# Side-chain recognition between a nanobody and a HEAT repeat protein

## The starting design

The starting design was a 124-residue nanobody modelled against a HEAT repeat domain-containing protein from a Thorarchaeota archaeon.

Target sequence: MVDELLREIKSEDQQVVLNAIDRLGILPDSDATSALTACLKDPRYMVRLFAAVQLGERKDPSAIPSLIESLHDSSLFVRQTAAGALENIGGPKALAAVKKAEAEGLLLDELPDGIILGPV

Starting nanobody: QVQLVESGGSLVQPGGSLRLSCAASGRAIIDYSVGWFRQAPGKEREFVAAIRGGDGSTNYADSAKGRFTLSRDNTKNTVYLQMNSLKPDDTAVYYCAATLSKRGLPRRETYSYWGQGTQVTVSS

This is the structural model for those sequences.
């Protein structure tokens, strides 16, 4: 099961990877957390985003260091998702990192109608 | 992972009211921001309203302000969209969506989970 998913996350077909990430998200095995953490380095932003979602849903504190790195991702969507994941896992290290990223303008928020506060 | 099922879509007369439900399973909905989007025939899916995970603050599109109200019932793991003063222009398939993000809520790209949709039709 995990071995098949580990092969699938290396696929060039993005949808195959996203489906495997969803499956990894619900497995109790620590190898699943390691695999999802590796997906945070995928060149495709959708893969990084979905990995961050599943890591946050797993609430496994071992993912916190990697999610903190994702607060500096090139994609705004990945940065915001990583912050949400860290907030879902909780704990002083995770929450402090989110507050720091927010203060640095990395997370930007939107008002109604898509208005973004702070620097772009 | 969270699964979402919309319900409550119906045929109503102009001026009528309708309450849509977005029932979640698998995870506690309070941890998620939930957005409602709608898609009328021949149009792109558009933002209607969102409720922020955690603090439950709400955000409405201009077309929904004053007529639609979001609420969340954590004991039923469900988000509701109360729609009042319905107009023919409100006719659409309504989708609920969820994300762990507390930011970027009007944007479709922010949301990772989507329901199948429920049809709302407003006609005389």
């Amino acid at each position: 099961m995990v071995d098949e998913l580990l092969r699938e996350i290396k696929s060039e077909d993005q949808q195959v990877v996203l489906n495997a990430i969803d499956r990894l998200g619900i497995l109790p095995d620590s190898d699943a957390t390691s695999a999802l953490t590796a997906c945070l380095k995928d060149p495709r932003y959708m893969v990084r985003l979905f990995a961050a979602v599943q890591l946050g849903e797993r609430k496994d504190p071992s993912a916190i260091p990697s999610l903190i790195e994702s607060l500096h991702d090139s994609s705004l969507f990945v940065r915001q998702t990583a912050a949400g994941a860290l907030e879902n896992i909780g704990g002083p290290k995770a929450l402090a990192a989110v507050k720091k990223a927010e203060a640095e303008g990395l997370l930007l928020d939107e008002l109604p109608d898509g208005i973004i506060l702070g620097p772009v | 992972q969270v699964q979402l099922v919309e319900s409550g879509g119906s045929l109503v007369q102009p001026g009528g009211s309708l309450r849509l439900s977005c029932a979640a399973s698998g995870r506690a909905i309070i941890d998620y921001s939930v957005g409602w989007f709608r898609q009328a025939p021949g149009k792109e899916r558009e933002f209607v309203a969102a409720i922020r995970g955690g603090d439950g603050s709400t955000n409405y599109a201009d077309s929904a302000k004053g007529r639609f109200t979001l609420s969340r019932d954590n004991t039923k793991n469900t988000v509701y969209l109360q729609m009042n003063s319905l107009k023919p222009d409100d006719t659409a398939v309504y989708y609920c969506a969820a994300t762990l993000s507390k930011r970027g809520l009007p944007r479709r790209e922010t949301y990772s989970y989507w329901g199948q949709g429920t049809q709302v039709t407003v006609s005389s």

Residues are numbered sequentially along each chain, rather than by an antibody convention. All structures and outcomes here were computed, and none was tested experimentally.

The third binding loop, CDR3, supplied most of the interface. Its L100 and Y113 lay against target V53, its R107 and E109 against target F77, and its R103 formed salt bridges with target E87 and E102. From the other loops, D31 paired with target K59, Y32 with target E57, and R52 with target D109. Each step altered the best nanobody so far, called the baseline.

## Step 1: S112A

When S112A was introduced into the starting design, predicted binding was greatly weakened. In CDR3, S112 had only grazed target L49, F50 and V53, yet the alanine variant could not be placed reliably. Such light contacts did not explain the loss, and serine stayed.

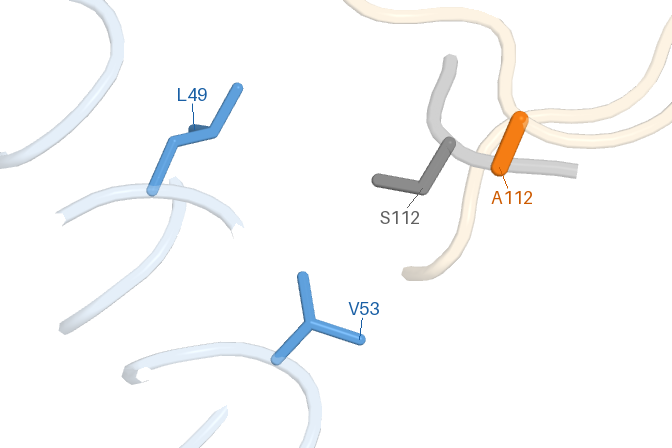
S112A beside target L49 and V53, with the old side chain gray, the new one orange and target residues blue. Here and below, any dashes link polar atoms that lie close in one sampled model; the description keeps to bonds found in a majority of the models.

## Step 2: K102L

The K102L variant's engagement with the target was predicted to fade sharply. K102 in CDR3 had rested against target E87, whereas leucine left the nanobody without a dependable pose. Removing a positive charge beside an acidic residue may have contributed. The baseline stood.

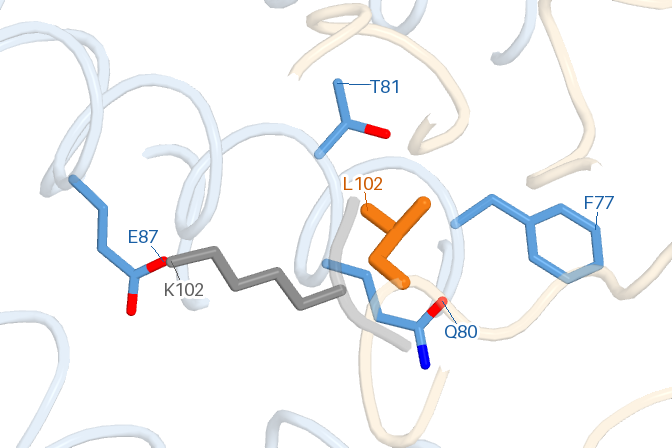
K102L with target F77, Q80, T81 and E87.

## Step 3: P106Y

In modelled binding, P106Y was an improvement over the baseline. Proline at this CDR3 position had made no lasting contact, while tyrosine lay against target E110 and L111. Binder R27 also gained a hydrogen bond to the backbone of target E57. The larger ring probably covered surface that proline could not reach, and P106Y was carried forward.

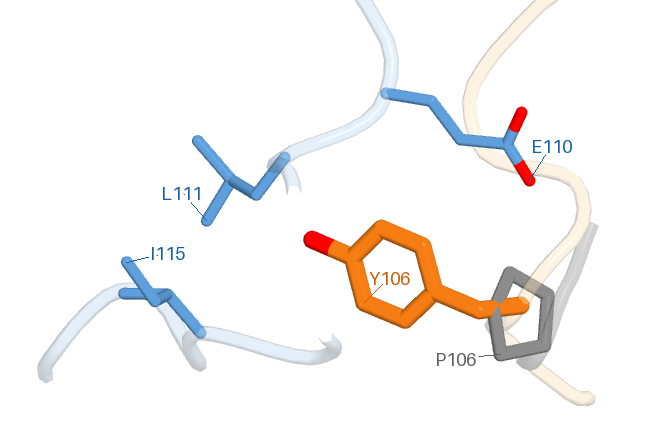
P106Y with target E110, L111 and I115.

## Step 4: L100D and Y113S

Introducing L100D and Y113S together greatly weakened predicted binding. In CDR3, L100 had nestled against target V53, G56 and N88, while Y113 touched target V53 and hydrogen-bonded to Q54 and E57. No reliable pose remained. Burying a charge or removing an aromatic ring could each be costly, but their effects were not separated. Neither was kept.

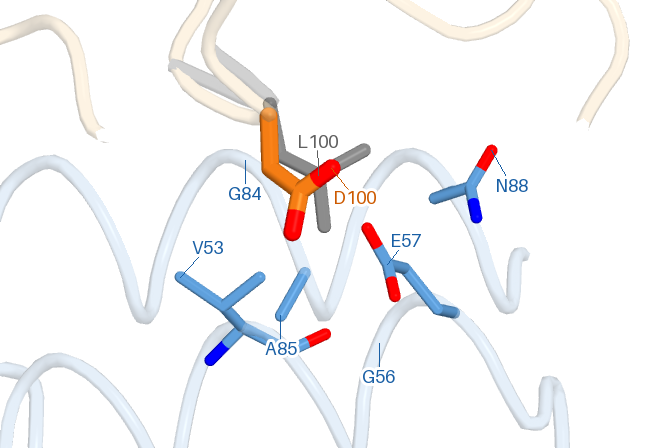
L100D laid onto the earlier design's pose, with target V53, G56, A85 and N88.

## Step 5: R107L

With R107L, engagement was expected to fade. The CDR3 arginine had leaned on target F77 and hydrogen-bonded to Q80, whereas leucine merely brushed target L117. Losing the hold on this aromatic and polar patch was a plausible cause, and the substitution was dropped.

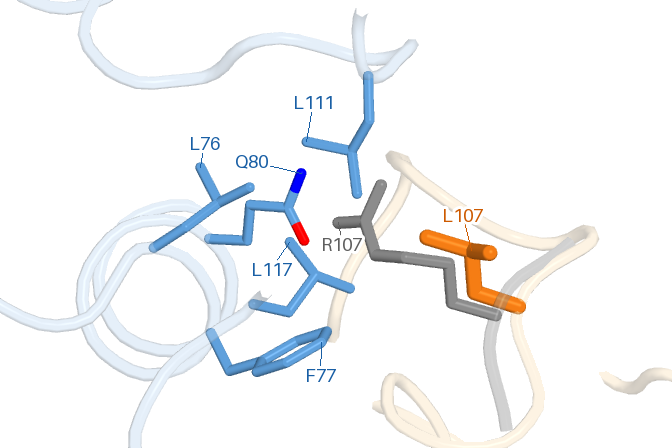
R107L with target F77, Q80 and L117.

## Step 6: T110W

In computed binding, T110W was a large setback from the baseline. T110 in CDR3 had skimmed target F77 and Q80, and with tryptophan the complex had no well-defined arrangement. There may have been too little room for an indole ring. Threonine was retained.

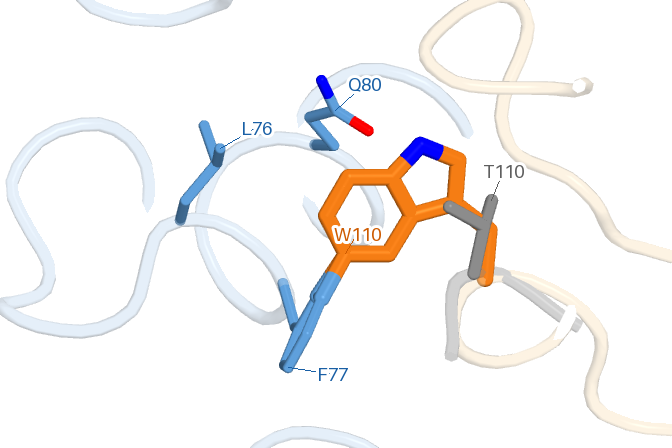
T110W with target L76, F77 and Q80.

## Step 7: K102Y

When K102Y was introduced, predicted binding fell steeply. Tyrosine still lay against target E87, as lysine had, but binder L100 lost target N88 and binder Y106 lost target L111. Together with K102L, this suggested that a flexible, positive side chain suited the acidic site better than neutral bulk. Lysine stayed.

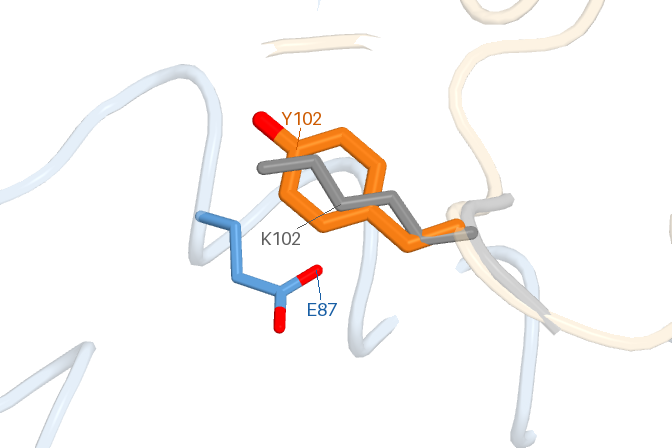
K102Y with target E87.

## Step 8: D31N and R107S

The variant carrying D31N and R107S was predicted to engage the target less well. D31 in CDR1 had formed a salt bridge with target K59 and rested on N88, but asparagine only grazed N88. Serine at binder position 107 lost the hydrogen bond to target Q80 and scarcely reached F77. Binder Q1 also lost a backbone hydrogen bond to target E57. Either substitution could have contributed, and both were discarded.

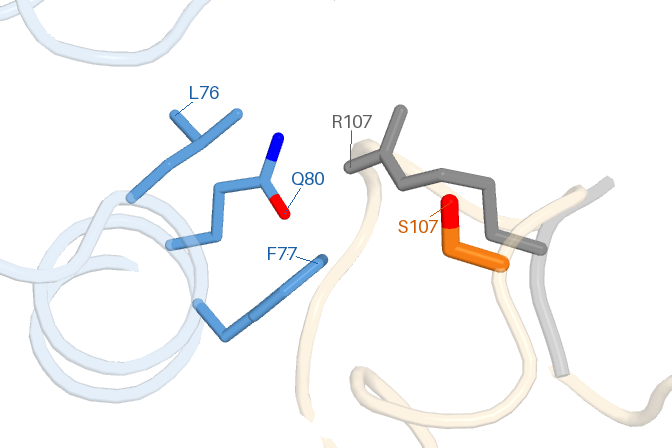
R107S with target L76, F77 and Q80.

## Step 9: D31N

In modelled binding, D31N alone fell far behind the baseline. The salt bridge to target K59 again disappeared, binder Q1 and R27 lost hydrogen bonds to target E57, and binder L100 left target N88. The charge pair probably steadied this edge of the interface, so aspartate remained. The contacts did not clearly explain why the loss was milder alongside R107S.

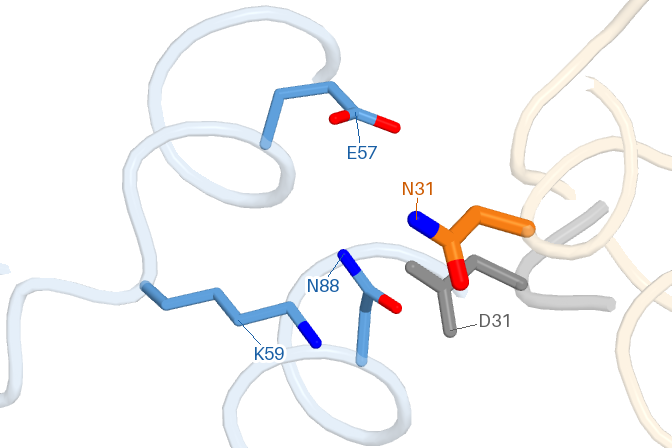
D31N with target E57, K59 and N88.

## Step 10: S112A in the Y106 background

When S112A was introduced into the baseline carrying Y106, predicted binding improved. Serine had brushed target L49 and V53, whereas alanine settled against target F50, a natural partner for a methyl group. Binder R27 gained a hydrogen bond to target Q54, and binder Y113 exchanged its bond to target E57 for one to D22.

There were apparent costs: binder D31 approached the like-charged target E57, binder Q1 lost its bond to that residue, and binder L100 lost target N88. S112A was carried forward. Its opposite outcome in step 1 suggested that its value depended on the rest of the loop.

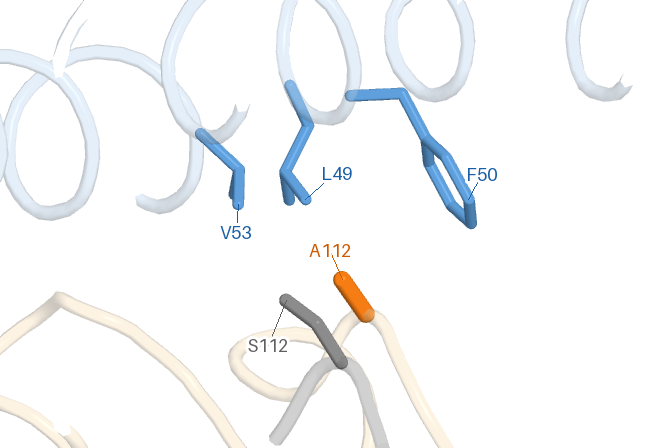
S112A with target L49, F50 and V53.

## Step 11: E109I

The E109I variant's engagement was predicted to drop sharply. Binder E109 in CDR3 had lain against target F77, and isoleucine gave no trustworthy pose. Although a hydrophobic residue might seem suited to phenylalanine, the loop may have needed glutamate's reach or charge. The baseline was unchanged.

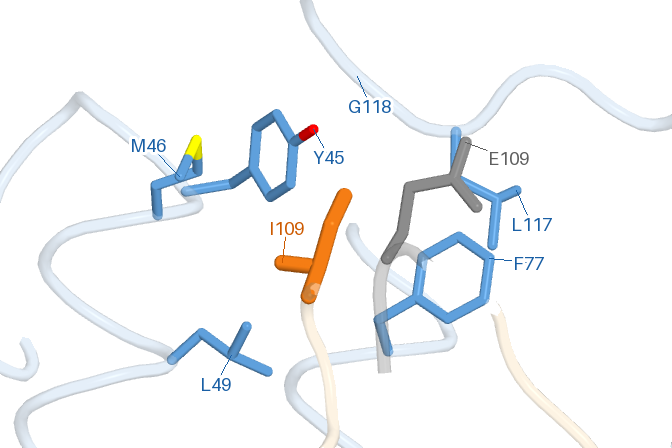
E109I with target Y45, L49, F77 and L117.

## Step 12: G104R

In computed binding, G104R was a long way behind the baseline. The CDR3 glycine had lightly touched target Q80 and D109. Arginine pressed against D109 without forming a salt bridge, and binder L100 lost contact with target E57. Glycine's small size or backbone freedom perhaps mattered more than an added charge, and it was kept.

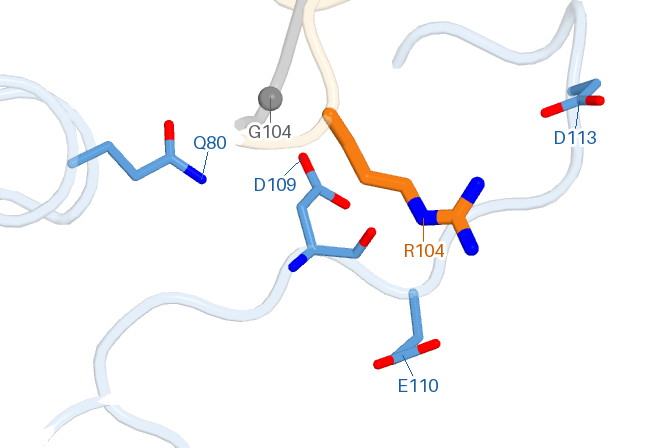
G104R with target Q80, D109, E110 and D113.

## Step 13: Y32F

Introducing Y32F left predicted binding essentially unchanged. Both rings at this CDR1 position lay against target V53 and E57, suggesting that the hydroxyl added little in this baseline. Tyrosine remained.

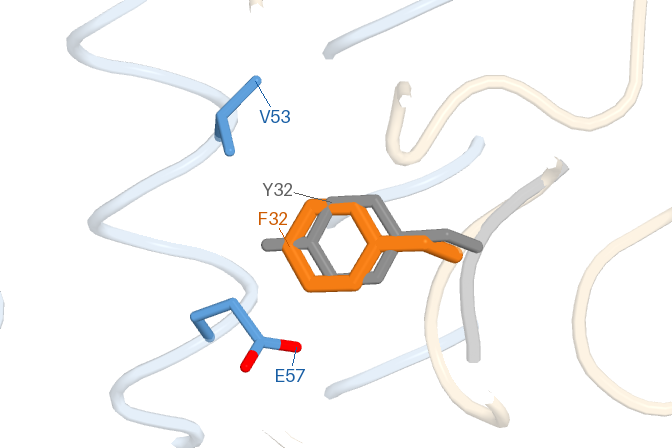
Y32F with target V53 and E57.

## Step 14: D31G and A112D

With D31G and A112D together, engagement was expected to fade severely. Binder D31 had been near the like-charged target E57, and A112 had rested on target F50. The variant could not be positioned with confidence. A carboxylate against phenylalanine was a plausible liability, though glycine might also have loosened CDR1. Neither was kept.

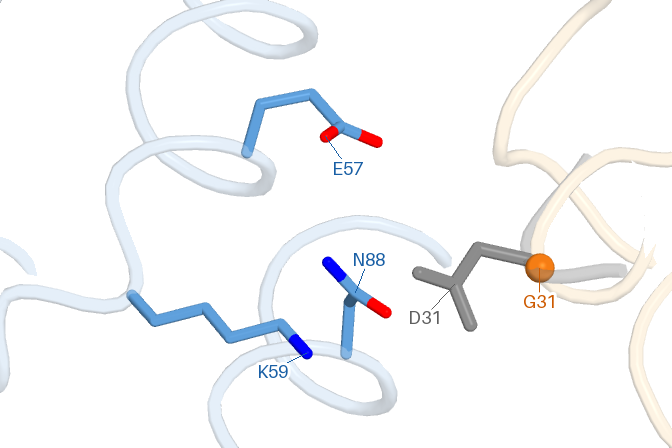
D31G laid onto the earlier design's pose, with target E57, K59 and N88.

## Step 15: N59L and R107N

In modelled binding, N59L with R107N was an improvement over the baseline. N59 in CDR2 had lacked a stable partner, whereas leucine met the hydrophobic I115 and L117 of a target strand. Binder T58 and Y60 gained backbone hydrogen bonds with target G118 and I116, respectively. Binder N107 preserved arginine's contact with target F77.

The new contacts suggested that leucine encouraged strand pairing, although this step did not isolate it. Both substitutions were carried forward.

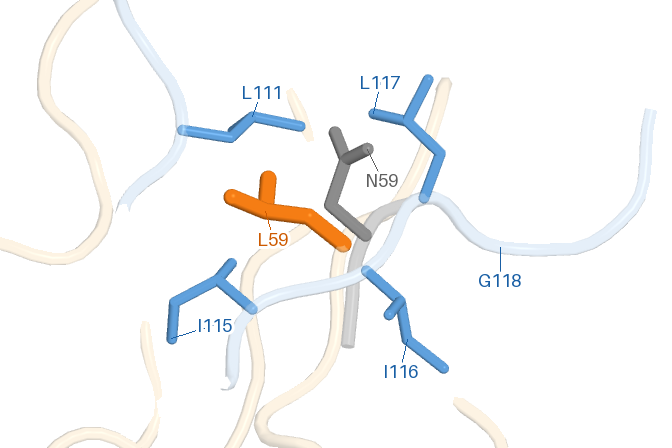
N59L with target I115, I116, L117 and G118.

## Step 16: R27H and K102H

When R27H and K102H were introduced, predicted binding weakened. R27 in CDR1 had formed a salt bridge with target E57 and a hydrogen bond to the backbone of G25. Histidine lost both, though it still touched E57 and hydrogen-bonded to it. Binder H102 hydrogen-bonded to target E87, which lysine had only grazed in this baseline, and binder L100 lost target E57.

Mostly neutral histidines probably complemented the acidic surface less well, but neither could be singled out. The baseline stood.

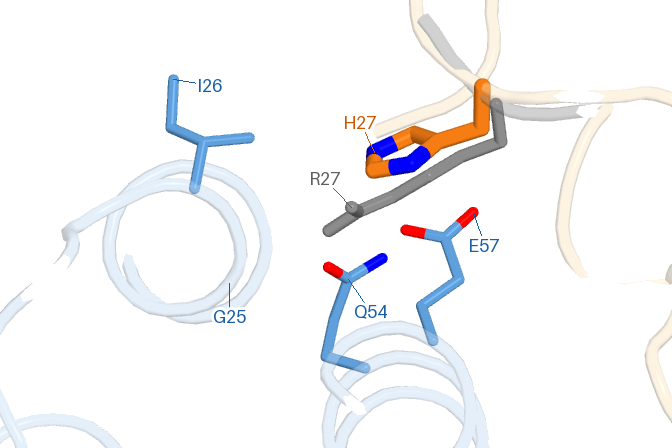
R27H with target G25, I26, Q54 and E57.

## Step 17: L59H

The L59H variant's engagement was predicted to fall markedly. Leucine had covered target I115 and L117, while histidine found no lasting contact. The backbone bonds from binder T58 and Y60 vanished, as did binder F47's contact with target I115. This supported the inference that hydrophobic packing at position 59 secured the strand pairing. Leucine was retained.

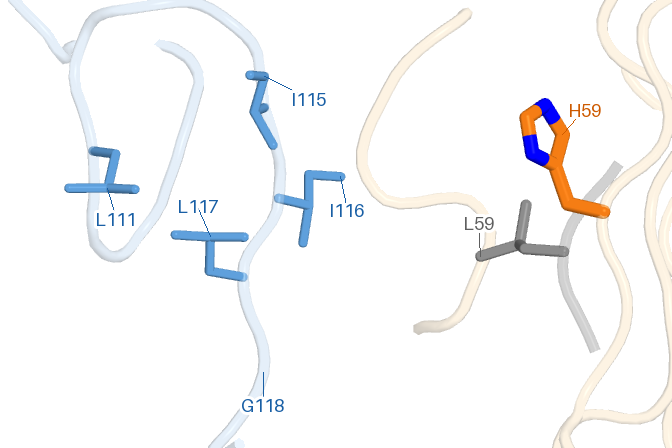
L59H with target I115, I116, L117 and G118.

## The resulting design

The best design carried N59L, P106Y, R107N and S112A. It was predicted to bind far better than the starting nanobody, with a confidently modelled interface.

Final nanobody: QVQLVESGGSLVQPGGSLRLSCAASGRAIIDYSVGWFRQAPGKEREFVAAIRGGDGSTLYADSAKGRFTLSRDNTKNTVYLQMNSLKPDDTAVYYCAATLSKRGLYNRETYAYWGQGTQVTVSS

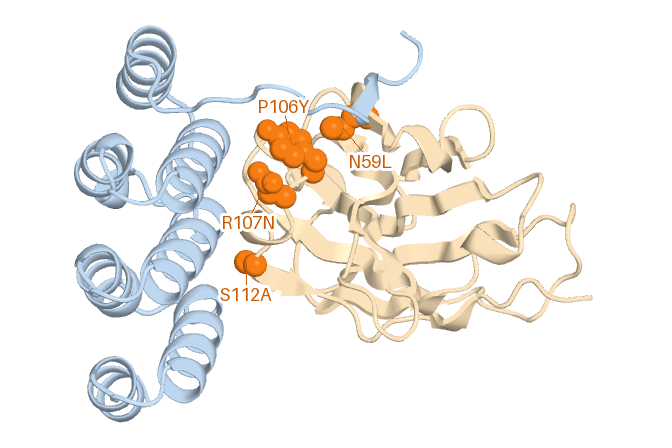
The whole final complex, with the target pale blue, the binder pale orange and side chains that differ from the start as orange spheres.

## What this target wants from a binder

The predictions favored a binder that covered both the target's helices and its strand at I115 to L117. On the helices, nonpolar binder L100 and A112 and aromatic Y113 covered the patch around target F50 and V53, although alanine helped only with Y106 present. Toward the strand, aromatic Y106 and aliphatic L59 extended the binder's contact, with backbone pairing on either side of L59.

Charge complementarity was also favored. Binder R27, R52, K102 and R103 faced acidic target residues, though R52 and R103 were never varied, and acidic binder D31 faced target K59. Target F77 was served by binder E109 and by arginine or asparagine at position 107. Either tyrosine or phenylalanine sufficed at binder position 32.

The predictions argued against bulky replacements at binder positions 104 and 110, leucine or tyrosine at 102, leucine at 107, isoleucine at 109, asparagine at 31 and histidine at 59. Aspartate at 100 or 112 also looked best avoided, although each was tried only alongside another substitution.